Designing a nanobody against the translation inhibitor RaiA

The target is RaiA, a ribosome-associated translation inhibitor from bacteria of the order Hyphomicrobiales, and the sequence used here may be just one domain of the protein. The site is a mostly helical surface rich in lysine and arginine, with glutamates toward one end.

Target sequence: MKLESVDSAITVQSSDIDLGESLPKHAEESILRVASKYFGRLVTGSVHFGKEGHNYRCSVNMQMGALKMMSGEAQNKDIYQAFNEALEKVAKQLRRTKRLLRE

The binder is a nanobody, a single antibody domain whose framework carries the loops CDR1, CDR2 and CDR3.

Starting sequence: QVQLVESGGGLAKPGGSLRLSCVATGTIVKIYTMGWYRQAPGKDRELVAEIFSTGAIKYADSVKGRFTISRDDAKNAVYLQMSDLKSEDTAVYYCNIDADILIGGREYDEEYWGQGTRVTVSS

Residues are numbered sequentially along each chain, without an antibody numbering scheme. At the start, the binder's CDR2 lies against target E85, E88, K89 and K92, its CDR1 reaches target K37, K92 and R95, and its CDR3 mainly covers the stretch from target R95 to R102. All structures and outcomes here are computed rather than measured, with each change judged from a predicted interface. Every candidate is made from the running best and compared with it, beginning with the starting design.

The first candidate carries E111D in CDR3, where the glutamate forms a salt bridge with target R96 and rests against target R99. The change is predicted to be deleterious. The nanobody can no longer be placed with confidence, so there are no new contacts to read. Aspartate keeps the charge but is one carbon shorter, which suggests that reach matters here.

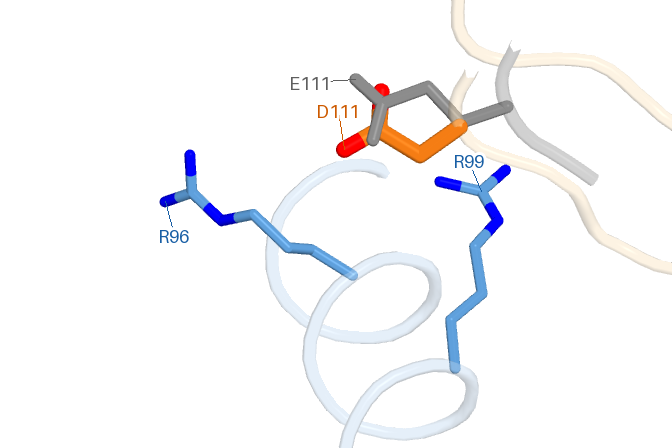
Binder change E111D beside target R96 and R99, with the old side chain in gray, the new one in orange and target residues in blue. Each close-up shows one of several predicted models, with close polar atoms joined by dashes; the text counts only contacts that most of the models share.

The next candidate combines E50Y, F52G and D109N. In CDR2, E50 pairs with target K92, and F52 lies across target E88, K89 and K92. In CDR3, D109 touches target R95, forms salt bridges with K98 and R99, and has a backbone hydrogen bond to R102. The result is a large predicted loss, with no reliable pose. Removing acidic groups and an aromatic ring probably costs both charge pairing and packing, but the blame cannot be divided among the changes.

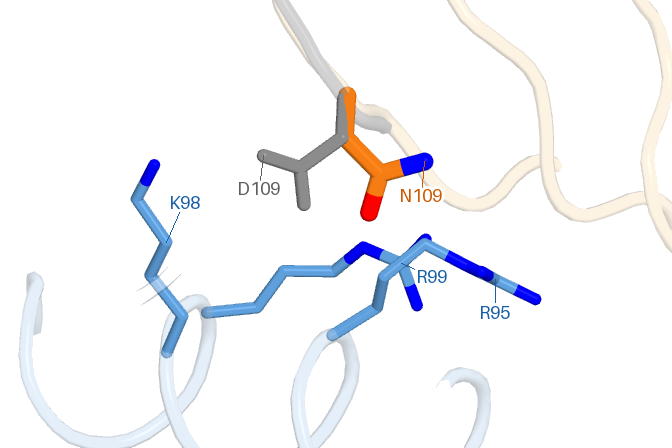
D109N near target R95, K98 and R99, with the candidate laid onto the earlier design's pose.

T54N replaces a CDR2 threonine that sits against target E85 and E88. It is predicted to be strongly deleterious, and the binder's placement becomes uncertain. Asparagine lacks threonine's branch and methyl group near the backbone, so it may fit less well against the carbon stems of those glutamates.

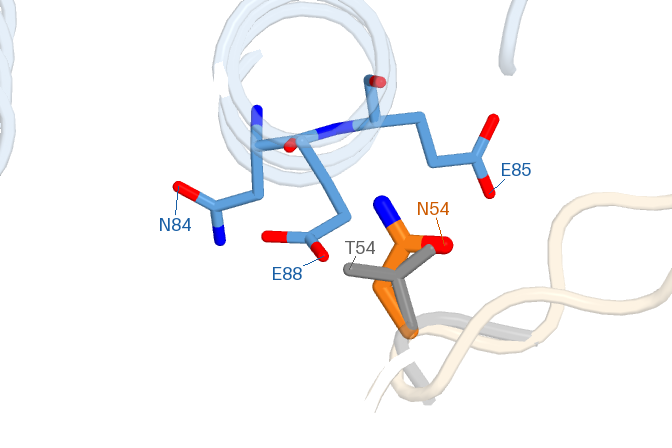
T54N near target N84, E85 and E88, overlaid on the earlier design's pose.

D98E lengthens a CDR3 aspartate that leans on target R95 and pairs with the charges of R95 and R99. This is a predicted gain, and the candidate becomes the running best. The glutamate keeps those contacts, adds a salt bridge to target K92 and also lies against target R99. The extra carbon seems to carry the same charge farther in among the basic side chains.

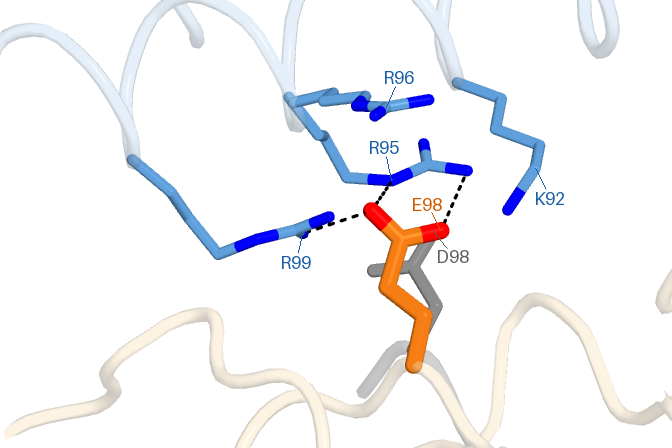
D98E with target K92, R95, R96 and R99.

With E98 in place, Y32N alters a CDR1 tyrosine that hydrogen-bonds to target K37 and rests on target R95. A large loss is predicted. No dependable pose emerges, though a plausible reading is that a small polar side chain covers R95 poorly.

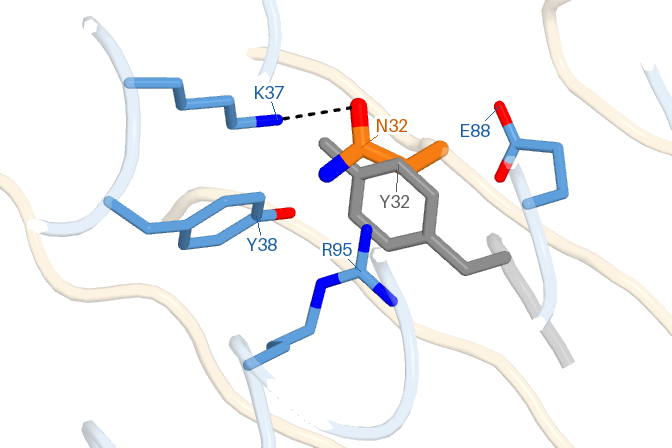
Y32N with target K37, Y38, E88 and R95.

T33A, F52W and D100L come together. In the running best, binder T33 touches target K92, F52 lies on target K89 and K92, and D100 forms a salt bridge with target K37. The combination is predicted to be strongly deleterious and leaves the pose unresolved. Tryptophan may be too bulky, alanine too small, or the lost charge important, and this candidate cannot separate those possibilities.

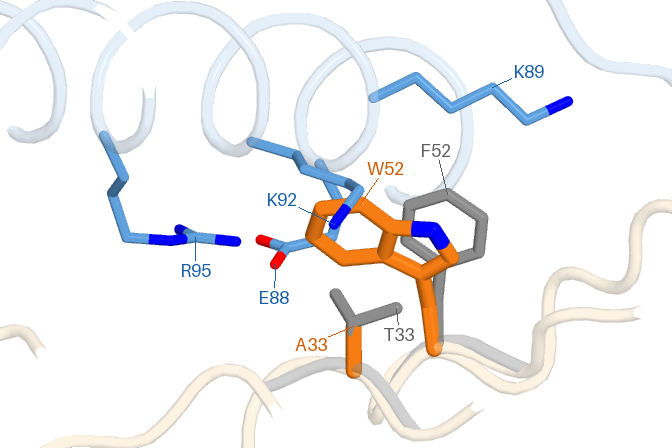
F52W and T33A near target E88, K89, K92 and R95, laid onto the earlier design's pose.

Another candidate joins T33N, T54I and A56L. Binder T33 contacts target K92, T54 contacts target E85 and E88, and A56 contacts target E85. Together they give a predicted loss. N33 now hydrogen-bonds to target R95, I54 keeps the threonine's partners, and L56 reaches target K89 as well as E85. Elsewhere, however, binder F52 comes off target K89, and binder E98 loses its salt bridge to K92 and its packing against R95. The larger side chains may make their own contacts at their neighbors' expense.

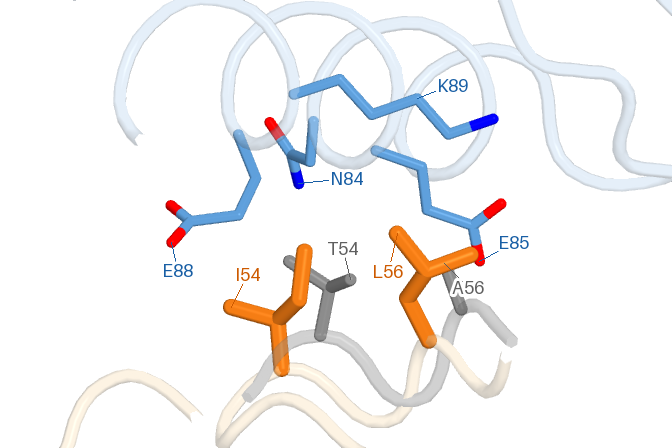
T54I and A56L with target N84, E85, E88 and K89.

Y32M puts a flexible, nonpolar side chain in place of the tyrosine that touches target K37 and R95. It is predicted to be strongly deleterious. With no trustworthy pose, contacts cannot explain the result, but hydrophobic character alone is apparently not enough at this position.

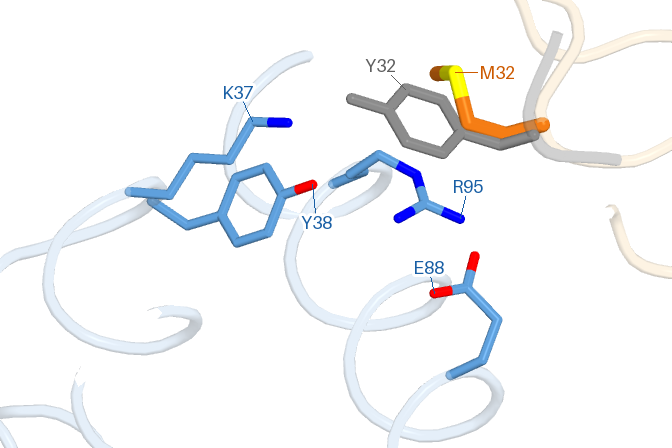
Y32M with target K37, Y38, E88 and R95.

K58D reverses the charge of a CDR2 lysine that has no steady contact with the target. The change is predicted to be beneficial and joins D98E in the running best. D58 forms a salt bridge with target K89, although binder E98 gives up its bridge to target K92. The likely reason for the gain is that a positive charge beside a basic surface has become a complementary one. A residue can thus be worth changing even when it has no regular partner.

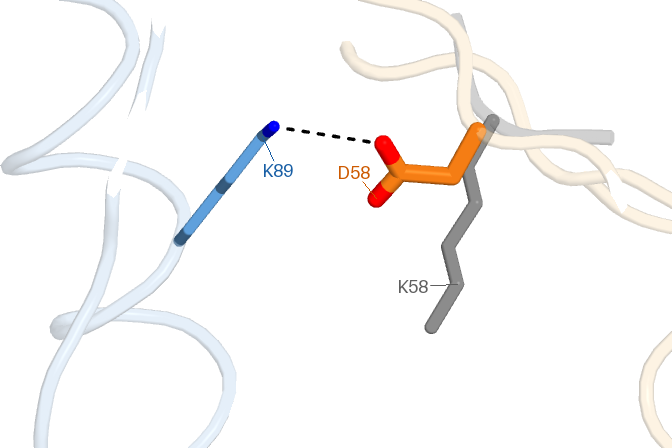
K58D with target K89.

F52L exchanges the ring lying on target K89 and K92 for a smaller aliphatic group. The predicted loss is large. Leucine only grazes target E88 and K89, and the salt bridge from binder D58 to K89 disappears. Lysines have long hydrocarbon stems, and a flat phenyl ring probably covers them better, perhaps also holding K89 where D58 can reach it.

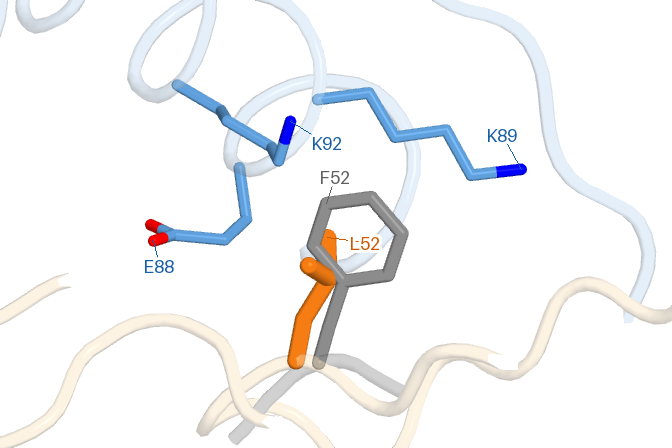
F52L with target E88, K89 and K92.

Y32D places an acid where the tyrosine meets target K37 and R95. This is predicted to be strongly deleterious. The aspartate makes only slight contact with R95, and binder E98 stops packing against that arginine. Added contacts from binder F52 to target E88 and from binder E111 to target R96 do not compensate. Despite its basic neighbors, this position seems to need suitable bulk more than negative charge.

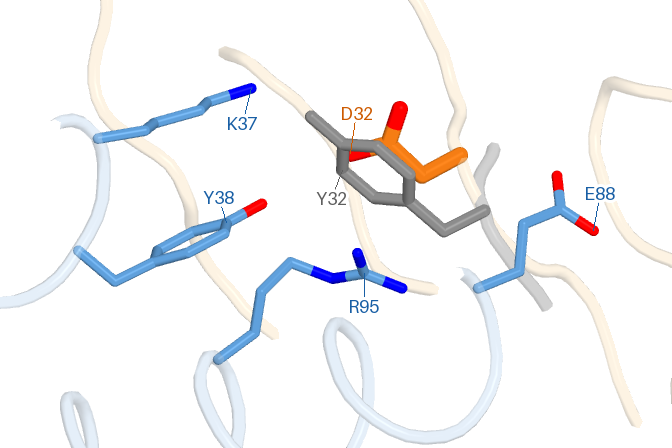
Y32D with target K37, Y38, E88 and R95.

D109L replaces an aspartate that, in the running best, rests on target R95 and R99, forms a salt bridge with R99 and has a backbone hydrogen bond to R102. A large predicted loss follows. Leucine preserves the packing and the backbone bond, and binder F52 picks up target E88, but the salt bridge is gone. Because so much else survives, the negative charge is the likely contribution of D109.

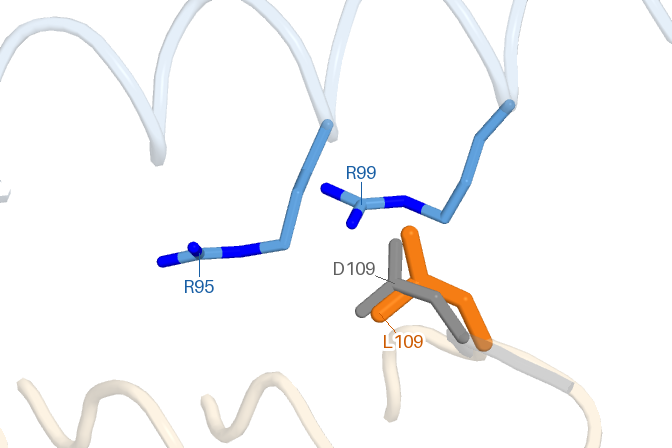
D109L with target R95 and R99.

Y32H, F52Q and D109T alter every loop at once. Binder Y32 contacts target K37 and R95, F52 contacts target K89 and K92, and D109 contacts target R95, R99 and R102. The set is predicted to be strongly deleterious. H32 and T109 retain only packing against R95, while Q52 just brushes target E88 and K92. Binder D58 also loses its bridge to K89, and binder E98 its packing on R99. This agrees with the single changes at binder positions 52 and 109, but says little about histidine itself.

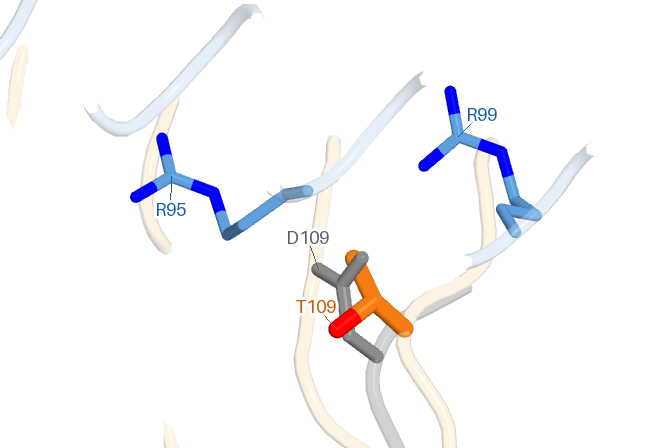
D109T with target R95 and R99.

F52H keeps an aromatic ring at the position covering target K89 and K92, but makes it smaller and more polar. The outcome is a large predicted loss. Histidine scarcely reaches K92, and the bridge between binder D58 and target K89 is lost, as it is with leucine. The size and nonpolar face of the ring appear to matter beyond aromaticity alone.

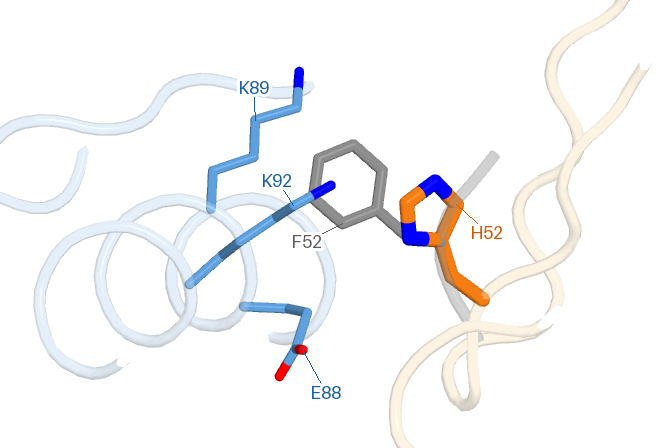
F52H with target E88, K89 and K92.

A56S adds a hydroxyl to the CDR2 alanine that touches target E85. It is predicted to be neutral, and the running best keeps alanine. Serine makes the same contact and gains no other, suggesting that either small side chain fits.

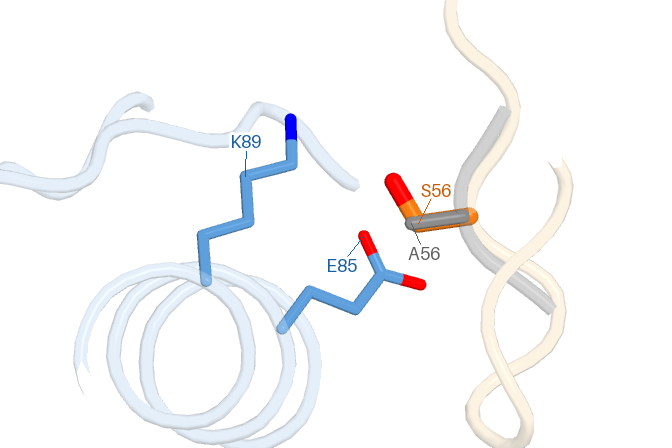
A56S with target E85 and K89.

F52V substitutes a short, branched side chain for the phenylalanine on target K89 and K92. The change is predicted to be strongly deleterious, and the complex has no well-defined arrangement. Valine is nonpolar but presumably too short to span the lysine stems.

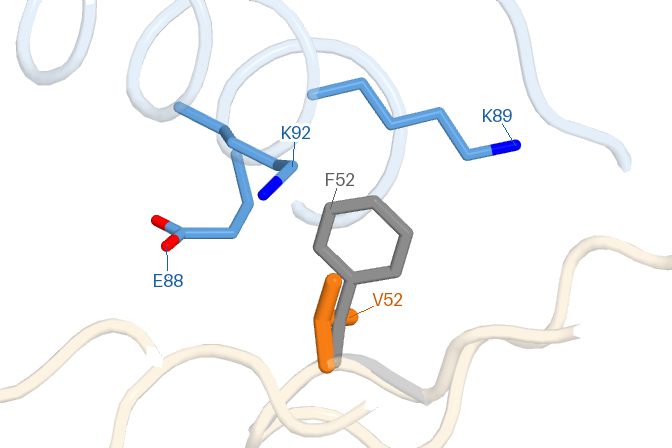
F52V near target E88, K89 and K92, overlaid on the earlier design's pose.

Y32L arrives with L102I and Y108V. Binder Y32 hydrogen-bonds to target K37 and rests on target R95, whereas binder L102 and Y108, both in CDR3, have no lasting target contact. The candidate is predicted to be beneficial, and all three changes enter the running best. L32 packs against R95 without the bond to K37, and binder I102 and V108 still have no steady partners. Elsewhere, target R96 gains hydrogen bonds from binder Y37 and binder N96, and a salt bridge from binder E111.

The tyrosine's hydrogen bond is therefore dispensable in this setting. Leucine may have a shape that suits R95 better than methionine does, or the CDR3 changes may settle the loop in a way that offsets losing the tyrosine. None of the three is tested alone, so the credit belongs to the set.

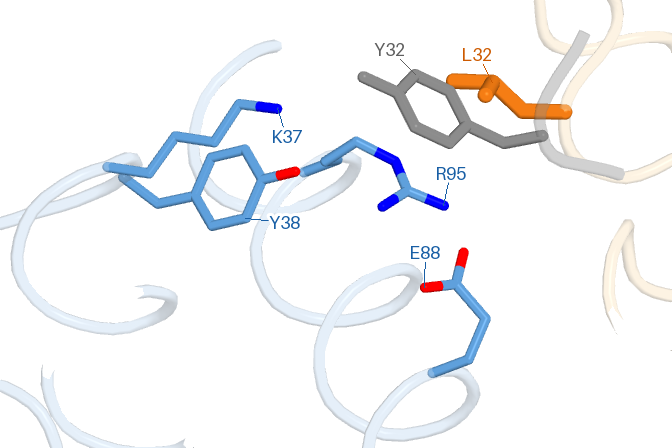
Y32L with target K37, Y38, E88 and R95.

D58F swaps the aspartate paired with target K89 for an aromatic ring. It brings a large predicted loss, and the binder cannot be positioned reliably. Phenylalanine cannot form the salt bridge and may also crowd its neighbors, consistent with a preference for an acid here.

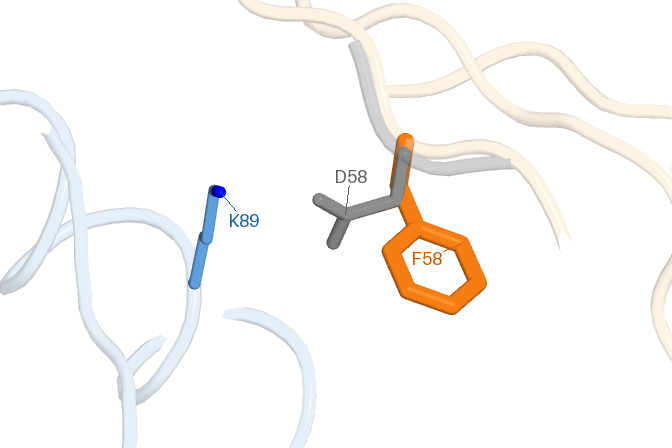
D58F near target K89, laid onto the earlier design's pose.

The best design overall carries Y32L, K58D, D98E, L102I and Y108V. It represents a large predicted gain over the start, although confidence in its modelled interface is only moderate.

Final sequence: QVQLVESGGGLAKPGGSLRLSCVATGTIVKILTMGWYRQAPGKDRELVAEIFSTGAIDYADSVKGRFTISRDDAKNAVYLQMSDLKSEDTAVYYCNIEADIIIGGREVDEEYWGQGTRVTVSS

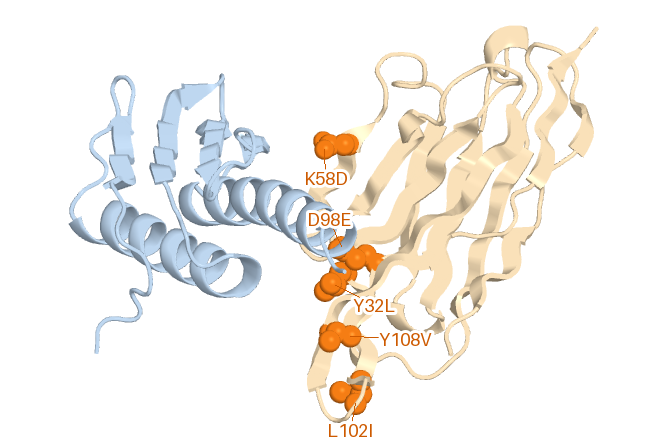
The whole final complex, with the target in pale blue, the binder in pale orange and the side chains that differ from the start as orange spheres.

For this target, the predictions favor a binder that meets the basic side chains with well-placed acids. In CDR2, E50 pairs with target K92 and D58 with target K89. In CDR3, E98 pairs with target R95 and R99, D109 with R99, E110 with R102, and E111 with R96 and R99. Length matters as well as charge, since glutamate is preferred to aspartate at binder positions 98 and 111. The case for E50 and E110 rests mainly on their modelled contacts, as neither is changed alone.

The predictions also favor close packing on the stems of the target's charged residues. That means phenylalanine at binder position 52, threonine at 54, and a small residue such as alanine or serine at 56. Binder position 32 does best covering target R95 with tyrosine, or with leucine accompanied by I102 and V108, a combination in which binder Y37 and N96 also hydrogen-bond to target R96. The changes to avoid are removing the charge at binder positions 58 or 109, shortening the acid at 111, putting a smaller or more polar residue at 52, and using asparagine at 54 or asparagine, aspartate or methionine at 32.